# Side-chain swaps in an antibody Fv against a Methanosphaera plasmid stabilization protein

The surface covered by this antibody Fv combined strands and loops of a plasmid stabilization protein from Methanosphaera. It centred on the target's N-terminal segment and a neighbouring loop from much later in the chain. All structures and binding changes described here came from computational prediction, with nothing measured at the bench.

Target sequence: MNYILQYTKHALKDLKKTKKKNLHDYNKLKEDLEKLRQNPYTSANINIKSSKCPRCKRMKSGTHRIIYYIHTTKPIIEIVMIIERKKNYRDF

Starting Fv: VH: EVQLVQSGAEVKKPGSSVKVSCKASGGSLRNFVISWVRQAPGQGLEWMGVIILRFDYINYAQKFQGRVTITADESTSTAYMELSSLRSEDTAVYYCARQDLSGNYVDYWGQGTLVTVSS VL: NFMLTQPHSVSESPGKTVTISCTRSSGSISKGSVQWYQQRPGSAPTTVIYEDSKRPSGVPDRFSGSIDSSSNSASLTISGLKTEDEADYYCQSFDPSLLREVFGGGTKLTVL

Backbone model:
């Protein structure tokens, strides 16, 4: 499958920050994002209820979580943000 | 207001090709998902394919793979659908339909283009 | 891949309520969103429901959509029927496995 990954400005900043801080974590994120792009519905994902993103899903990527939204009317996955698992985000 | 204006009706011979245009007003084609859907006389809607110009993304229904080519010209805000090796069963009204990339539904349809394939 | 099956026709009197079904042949109806289109005779389709139950601006709230997971179906419900609602109605869903759109066969609504 060939879904389109579209990154928010926030997600792009998160990726750049991770690349600068830890290249190993960045490479793991890239690998998992590619897996998500090819097979968004068979990835290990969790539906989340968030006031900021009510239809978002999350998946684990090493020490990070990828927060994303799969469009249901077009072949686009929006990568909303990438967060460190040790940070306490209430809605994620 | 935003409109999708399609090219006029065409009469074609079997074995020839047709190219239908769909001109979008009220914005750049790069902001839209453009779908092509046809409807044979007295029949339902049949999806043919889609173009998303921003991402150089094109996809076709399996039935039309190899006969259909969907393109776009950003400078004229016009999408095109070309169907080759025409047969009588290709007689239909051909529609373009638009979804904003930031939106979640088809907000405009073109007026339709009747293509008649007869010998 | 899957098919969406609709009744060929339905009819009901003005002021009453009608429900048009849309049954998915394989895989869960809940896996993709369902859109509903209205097509009046001689006209292009217009969207009346998207993402299962949402209405575009300008569509009256007497149009509603729902999902029934147990029957693997979507429904378009039109209450307070008006003669102007006489049209063909199509359900549509996106197939995420093939990245393709699938239309139902359409339902002719007659308002008697």
């Amino acid at each position: 499958m060939n879904y389109i990954l579209q990154y928010t400005k926030h997600a792009l900043k998160d990726l750049k920050k991770t690349k600068k801080k830890n290249l190993h974590d960045y490479n793991k994120l890239k690998e998992d994002l590619e897996k998500l792009r090819q097979n968004p519905y068979t990835s290990a994902n969790i539906n989340i209820k968030s006031s900021k993103c009510p239809r978002c899903k999350r998946m684990k990527s090493g020490t990070h979580r990828i927060i994303y939204y799969i469009h249901t009317t077009k072949p686009i996955i929006e990568i909303v943000m990438i967060i460190e698992r040790k940070k306490n985000y209430r809605d994620f | 207001e935003v409109q999708l204006v399609q090219s006029g009706a065409e009469v074609k011979k079997p074995g020839s090709s047709v190219k239908v245009s769909c001109k979008a007003s009220g914005g750049s084609l790069r902001n839209f998902v453009i779908s092509w859907v046809r409807q044979a006389p007295g029949q339902g809607l049949e999806w043919m394919g889609v173009i998303i110009l921003r991402f150089d993304y094109i996809n076709y229904a399996q039935k039309f793979q190899g006969r259909v080519t969907i393109t776009a010209d950003e400078s004229t805000s016009t999408a095109y659908m070309e169907l080759s090796s025409l047969r009588s069963e290709d007689t239909a009204v051909y529609y373009c339909a638009r979804q904003d990339l930031s939106g979640n539904y088809v907000d405009y349809w073109g007026q339709g283009t009747l293509v008649t394939v007869s010998s | 891949n899957f098919m969406l099956t609709q009744p060929h026709s339905v009819s009901e009197s003005p002021g009453k309520t009608v429900t048009i079904s849309c049954t998915r042949s394989s895989g869960s109806i809940s896996k993709g969103s369902v859109q509903w289109y209205q097509q009046r005779p001689g006209s292009a389709p217009t969207t009346v429901i998207y993402e299962d139950s949402k209405r575009p601006s300008g569509v009256p709230d007497r149009f509603s959509g729902s999902i029934d997971s147990s029957s693997n179906s979507a429904s378009l419900t039109i209450s307070g029927l008006k003669t102007e609602d006489e049209a063909d109605y199509y359900c549509q869903s996106f197939d995420p496995s093939l990245l393709r759109e699938v239309f139902g066969g359409g339902t002719k609504l007659t308002v008697l």

Numbering runs sequentially along each chain, without an antibody scheme, and binder residues are marked VH or VL. Each design was built on the running best, initially the starting Fv, and compared with it.

## 1. VL S33Y

VL S33, in CDR-L1, hydrogen-bonded to target T72, including its backbone. The model said that swapping it for tyrosine greatly weakened the interface.

No reliable arrangement of the complex emerged, so there were no new contacts to inspect. The ring was probably too bulky for a site where a small hydroxyl sat close against the target loop. Serine stayed.

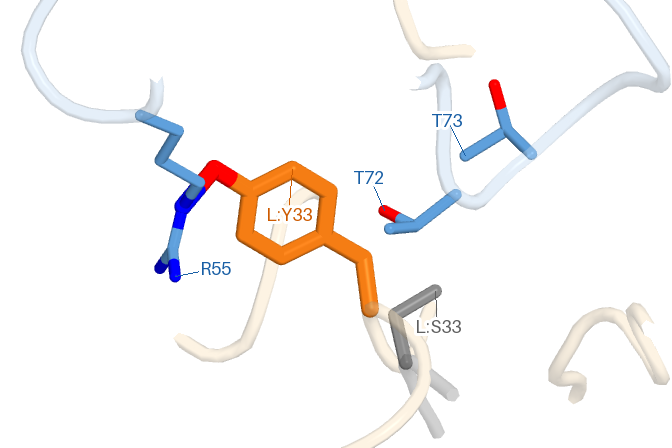
VL S33Y is shown with target R55, T72 and T73, with the old side chain gray, the new one orange and target residues blue. These views use one predicted model apiece and draw its polar contacts as dashes; the text counts only contacts that most of the models share.

## 2. VH L101E

VH L101, in CDR-H3, made a backbone hydrogen bond to target K74. I'd call its swap to glutamate a loser for predicted binding, and it was dropped.

The glutamate lost that bond and only grazed target Q6, H71, K74 and I76. An acid near a lysine does not guarantee a salt bridge, and this one may have shed water without gaining a partner.

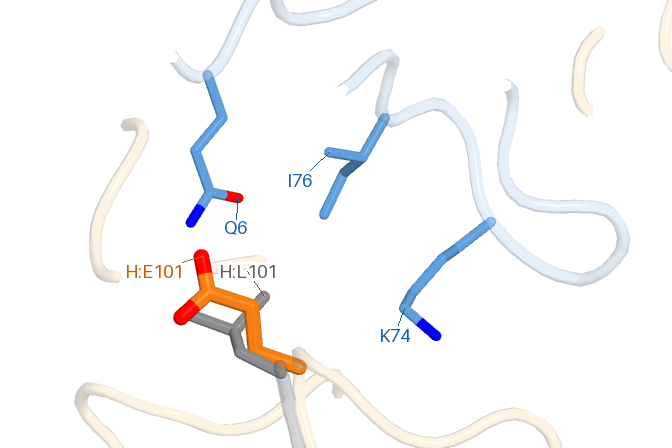
VH L101E is shown with target Q6, K74 and I76.

## 3. VH F55Y

VH F55, in CDR-H2, rested against target I4. In the prediction, the swap to tyrosine appeared to improve binding, and this design became the running best.

Tyrosine kept the contact with target I4, and both packed against and hydrogen-bonded to target Q6. Elsewhere, the backbones of VH D100 and VH L101 gained bonds to target K74 and Q6, respectively, and VL K54 no longer sat close to the like-charged target R55. The added hydroxyl plausibly suited a strand that presented a greasy and a polar side chain together.

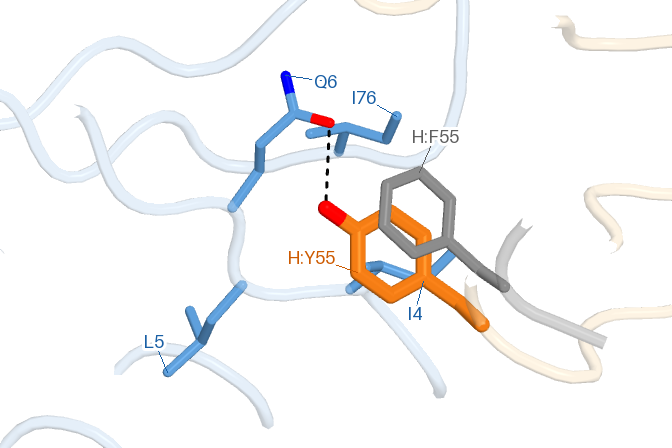
VH F55Y is shown with target I4, L5, Q6 and I76.

## 4. VL F94Q

VL F94, in CDR-L3, lay across the target loop from T72 to P75. The predicted consequence of swapping it for glutamine was severely weakened binding, so phenylalanine was kept.

The Fv could not be placed with confidence. A flexible, polar amide was likely a poor substitute for the broad, flat surface that had supported the loop.

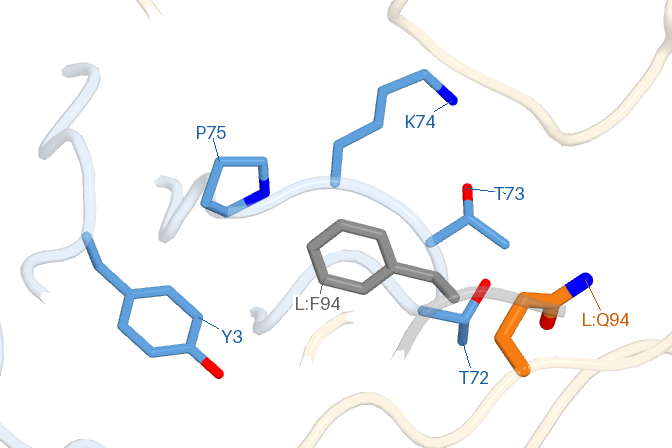
VL F94Q is shown with target Y3, T72, T73, K74 and P75.

## 5. VH D107S and VL S97K

VH D107, in CDR-H3, had no consistent target contact, while VL S97, in CDR-L3, brushed target M1. The model said that swapping them for serine and lysine strengthened the interface, and both were carried forward.

Neither position changed its own contacts. However, VH Y105 gained packing and a hydrogen bond with target H71, while VH L101 and VH G103 lost their backbone bonds to target K74. CDR-H3 may have settled differently, but neither swap could be credited alone.

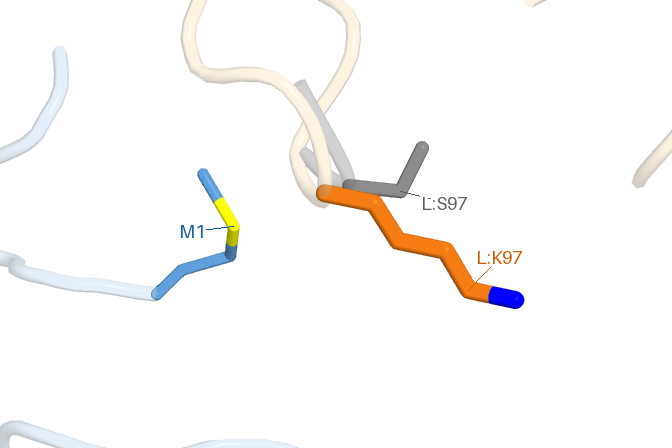
VL S97K is shown with target M1.

## 6. VH I52Q

VH I52, in CDR-H2, sat against target P75. I'd call its swap to glutamine a heavy loser for predicted binding, and the running best stood.

The modelled complex was too uncertain to interpret. Proline offers a nonpolar ring and no backbone NH, so an amide facing it probably had little to gain.

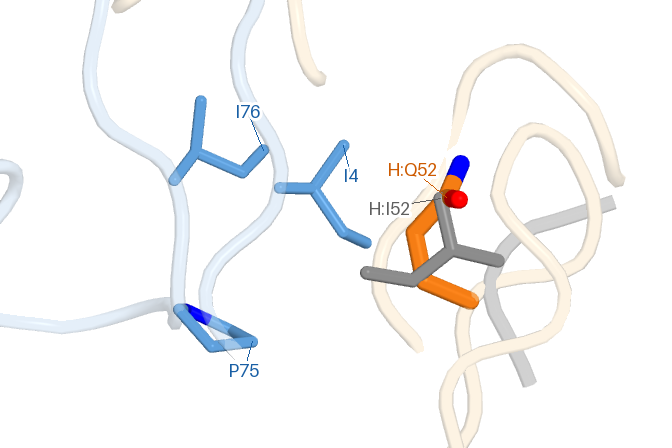
VH I52Q is shown with target I4, P75 and I76.

## 7. VL L99Y

VL L99, in CDR-L3, nestled among target N2, Y3 and P75. The swap to tyrosine appeared to impair modelled binding severely and was discarded.

There was no trustworthy binding geometry to examine. Leucine had fitted where the N-terminal segment met the loop, and a longer, rigid side chain may have overfilled that junction.

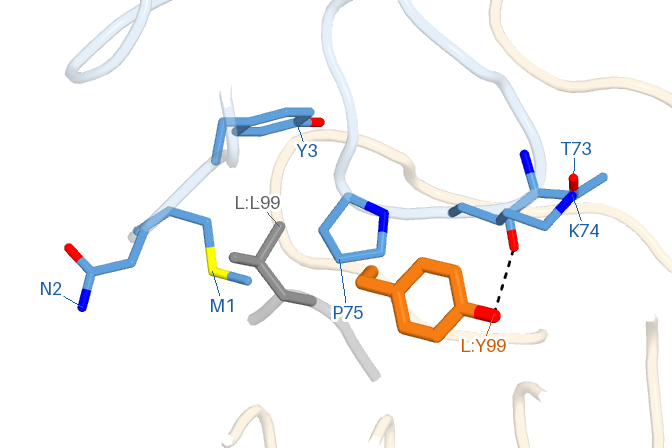
VL L99Y is shown with target M1, N2, Y3, T73, K74 and P75.

## 8. VH N31D

VH N31, in CDR-H1, made no lasting contact with the target. The computed consequence of swapping it for aspartate was essentially preserved binding, which left the running best unchanged.

Aspartate found no steady partner either. Its charge presumably lay too far from the target to matter.

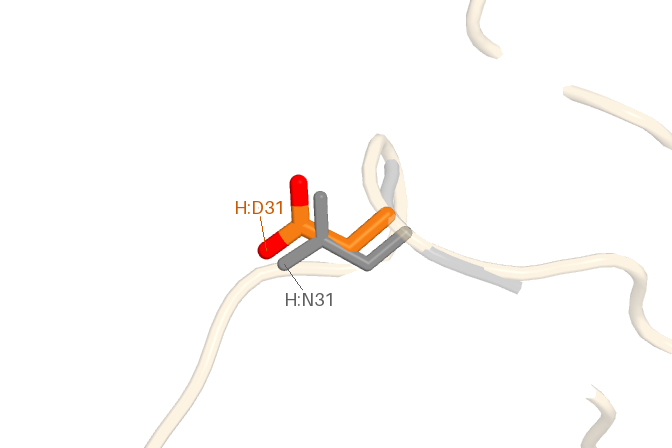
VH N31D is shown with no target residue near enough to draw.

## 9. VL S33H

In the running best, VL S33 still hydrogen-bonded to target T72. The model said that a swap to histidine weakened the interface, so serine remained.

Histidine hydrogen-bonded to and packed against both target R55 and T72, so the contacts alone did not explain the loss. Together with the larger penalty for tyrosine, this suggested that bulk here cost more than extra contacts repaid.

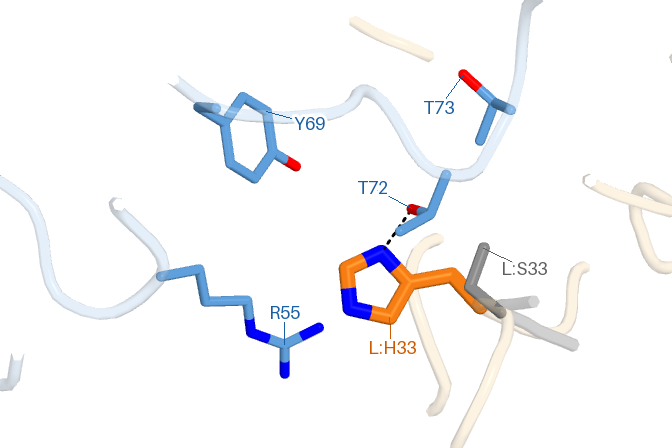
VL S33H is shown with target R55, Y69, T72 and T73.

## 10. VL L98S

VL L98, in CDR-L3, had no stable contact with the target. I'd call its swap to serine neutral for predicted binding, and it was not adopted.

Serine was equally unengaged. This side chain probably pointed away from the interface, unlike its neighbour VL L99.

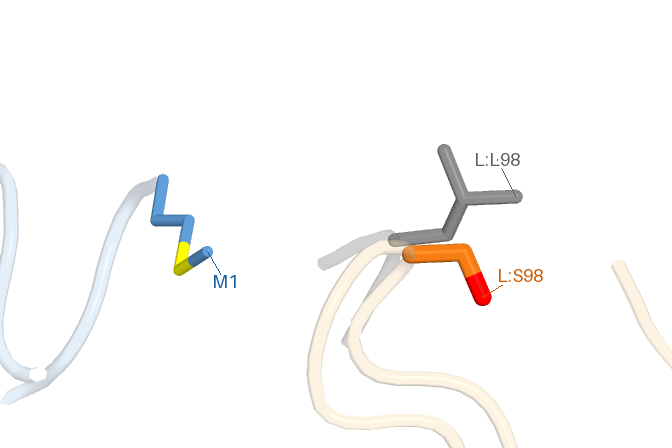
VL L98S is shown with target M1.

## 11. VL K97F

VL K97, introduced in design 5, only skimmed target M1. The swap to phenylalanine appeared to have little effect on computed binding, and lysine stayed.

The ring did pack against target M1 and Y41. Packing at the rim, beside a possibly mobile chain end, may simply have been worth little.

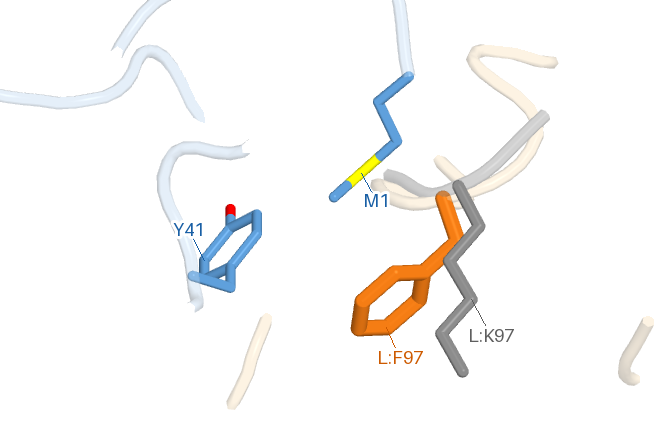
VL K97F is shown with target M1 and Y41.

## 12. VH Q99T

VH Q99, in CDR-H3, hydrogen-bonded to target T73 and K74. The predicted consequence of swapping it for threonine was weakened binding, so glutamine was retained.

Threonine held no steady contact, and VH V33 lost its packing against target K74. VH L101 regained its backbone bond to target K74, and VL S33 added packing and a backbone-to-backbone bond with target T72, but these did not make up the difference. Threonine, although polar, was probably too short to reach the loop.

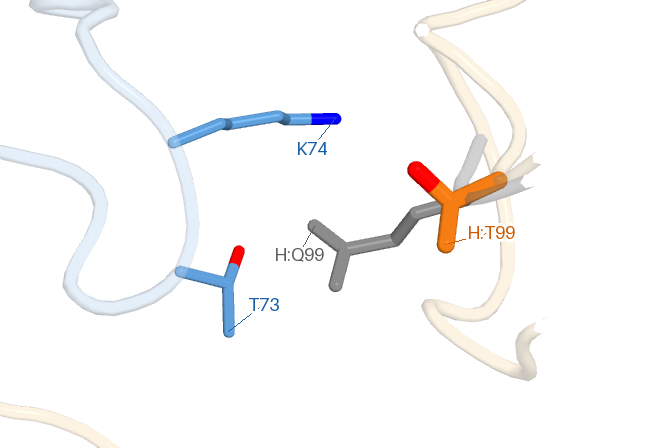
VH Q99T is shown with target T73 and K74.

## 13. VL R100H

VL R100, in CDR-L3, had no persistent target contact. The model said that swapping it for histidine strengthened the interface, making this the running best.

Histidine did not engage the target either, but VH Y105 gained a hydrogen bond to the backbone of target T72. A smaller, mostly neutral side chain may have let nearby loops adjust, though the contacts did not establish a cause.

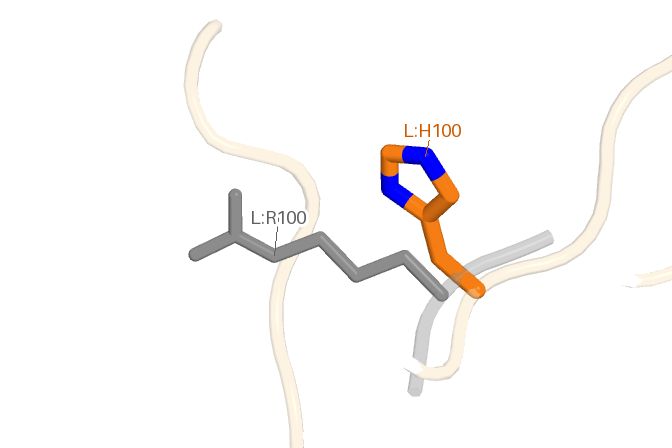
VL R100H is shown with no target residue near enough to draw.

## 14. VH S102A and VL Q35F

VH S102, in CDR-H3, hydrogen-bonded to target Q6, and VL Q35, in CDR-L1, lightly touched target T73. I'd call the paired swaps to alanine and phenylalanine a big loser for predicted binding, and neither was kept.

Alanine lost the bond to target Q6, as did the VH L101 backbone. Phenylalanine packed against target T73, while VH Y105 lost its packing there and its bond to the target T72 backbone. VH Y105 now leaned on target K74, and VL S33 engaged target T72 more closely. The missing hydroxyl, crowding by the new ring, or both could have been responsible.

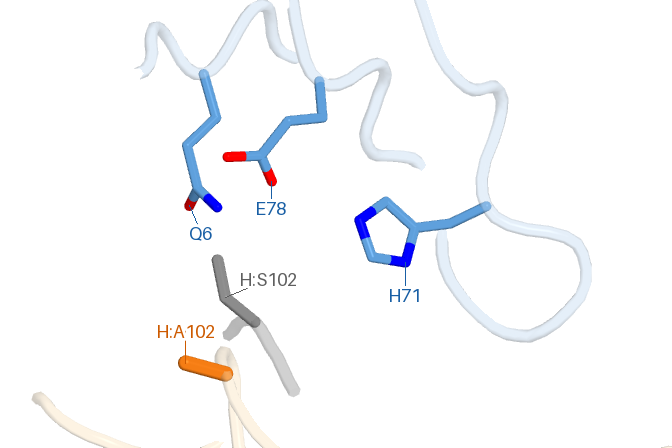
VH S102A is shown with target Q6, H71 and E78.

## 15. VH Y57H and VL G32Y

VH Y57, in CDR-H2, spanned target I4 and P75, while VL G32, in CDR-L1, just reached target T72. Swapping them for histidine and tyrosine appeared to impair predicted binding greatly, and the running best held.

The prediction gave no dependable placement of the Fv. Histidine may have covered the nonpolar patch poorly, or tyrosine may have strained a loop that needed glycine, but the two effects could not be separated.

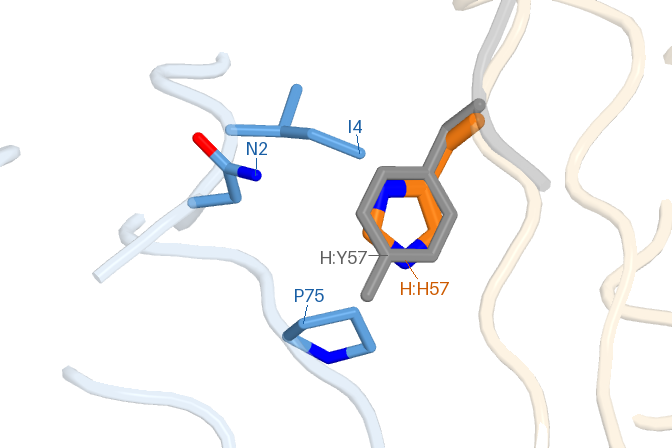
VH Y57H is shown with target N2, I4 and P75.

## The best design overall

Design 13 finished on top, carrying VH F55Y, VH D107S, VL S97K and VL R100H. It was predicted to bind far better than the starting Fv, with a confidently modelled interface.

Final Fv: VH: EVQLVQSGAEVKKPGSSVKVSCKASGGSLRNFVISWVRQAPGQGLEWMGVIILRYDYINYAQKFQGRVTITADESTSTAYMELSSLRSEDTAVYYCARQDLSGNYVSYWGQGTLVTVSS VL: NFMLTQPHSVSESPGKTVTISCTRSSGSISKGSVQWYQQRPGSAPTTVIYEDSKRPSGVPDRFSGSIDSSSNSASLTISGLKTEDEADYYCQSFDPKLLHEVFGGGTKLTVL

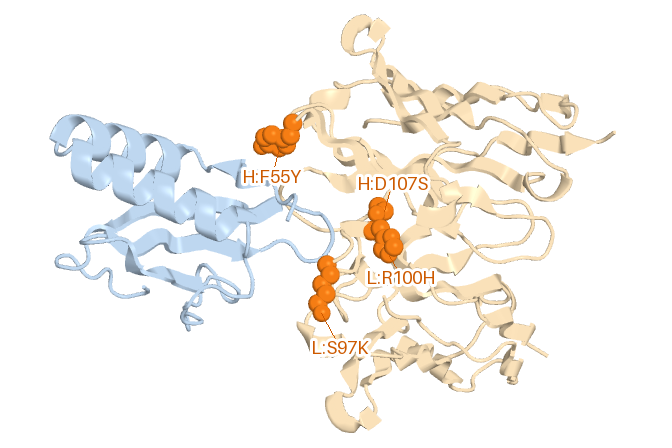
The whole final complex is shown with the target pale blue, the binder pale orange and the side chains that differ from the start as orange spheres.

## What this target wants from a binder

The predictions favored well-fitted nonpolar side chains around target P75: an aromatic ring at VL 94 and aliphatic residues at VH 52 and VL 99, with VH Y57 bridging to target I4. At VH 55, they preferred tyrosine, which served both target I4 and Q6.

Around that core, they favored polar groups of suitable reach: a small serine at VL 33 for target T72 and a long glutamine at VH 99 for target T73 and K74. The best design also paired VH S102 with target Q6, VH Y105 with target H71 and VL E51 with target R55, although no design tested those side chains alone.

Positions with little direct contact tolerated several swaps and sometimes helped, probably indirectly. The changes to avoid, by these predictions, were amides in the nonpolar core, rings at VL 33 or VL 99, an acid at VH 101 and a shorter side chain at VH 99.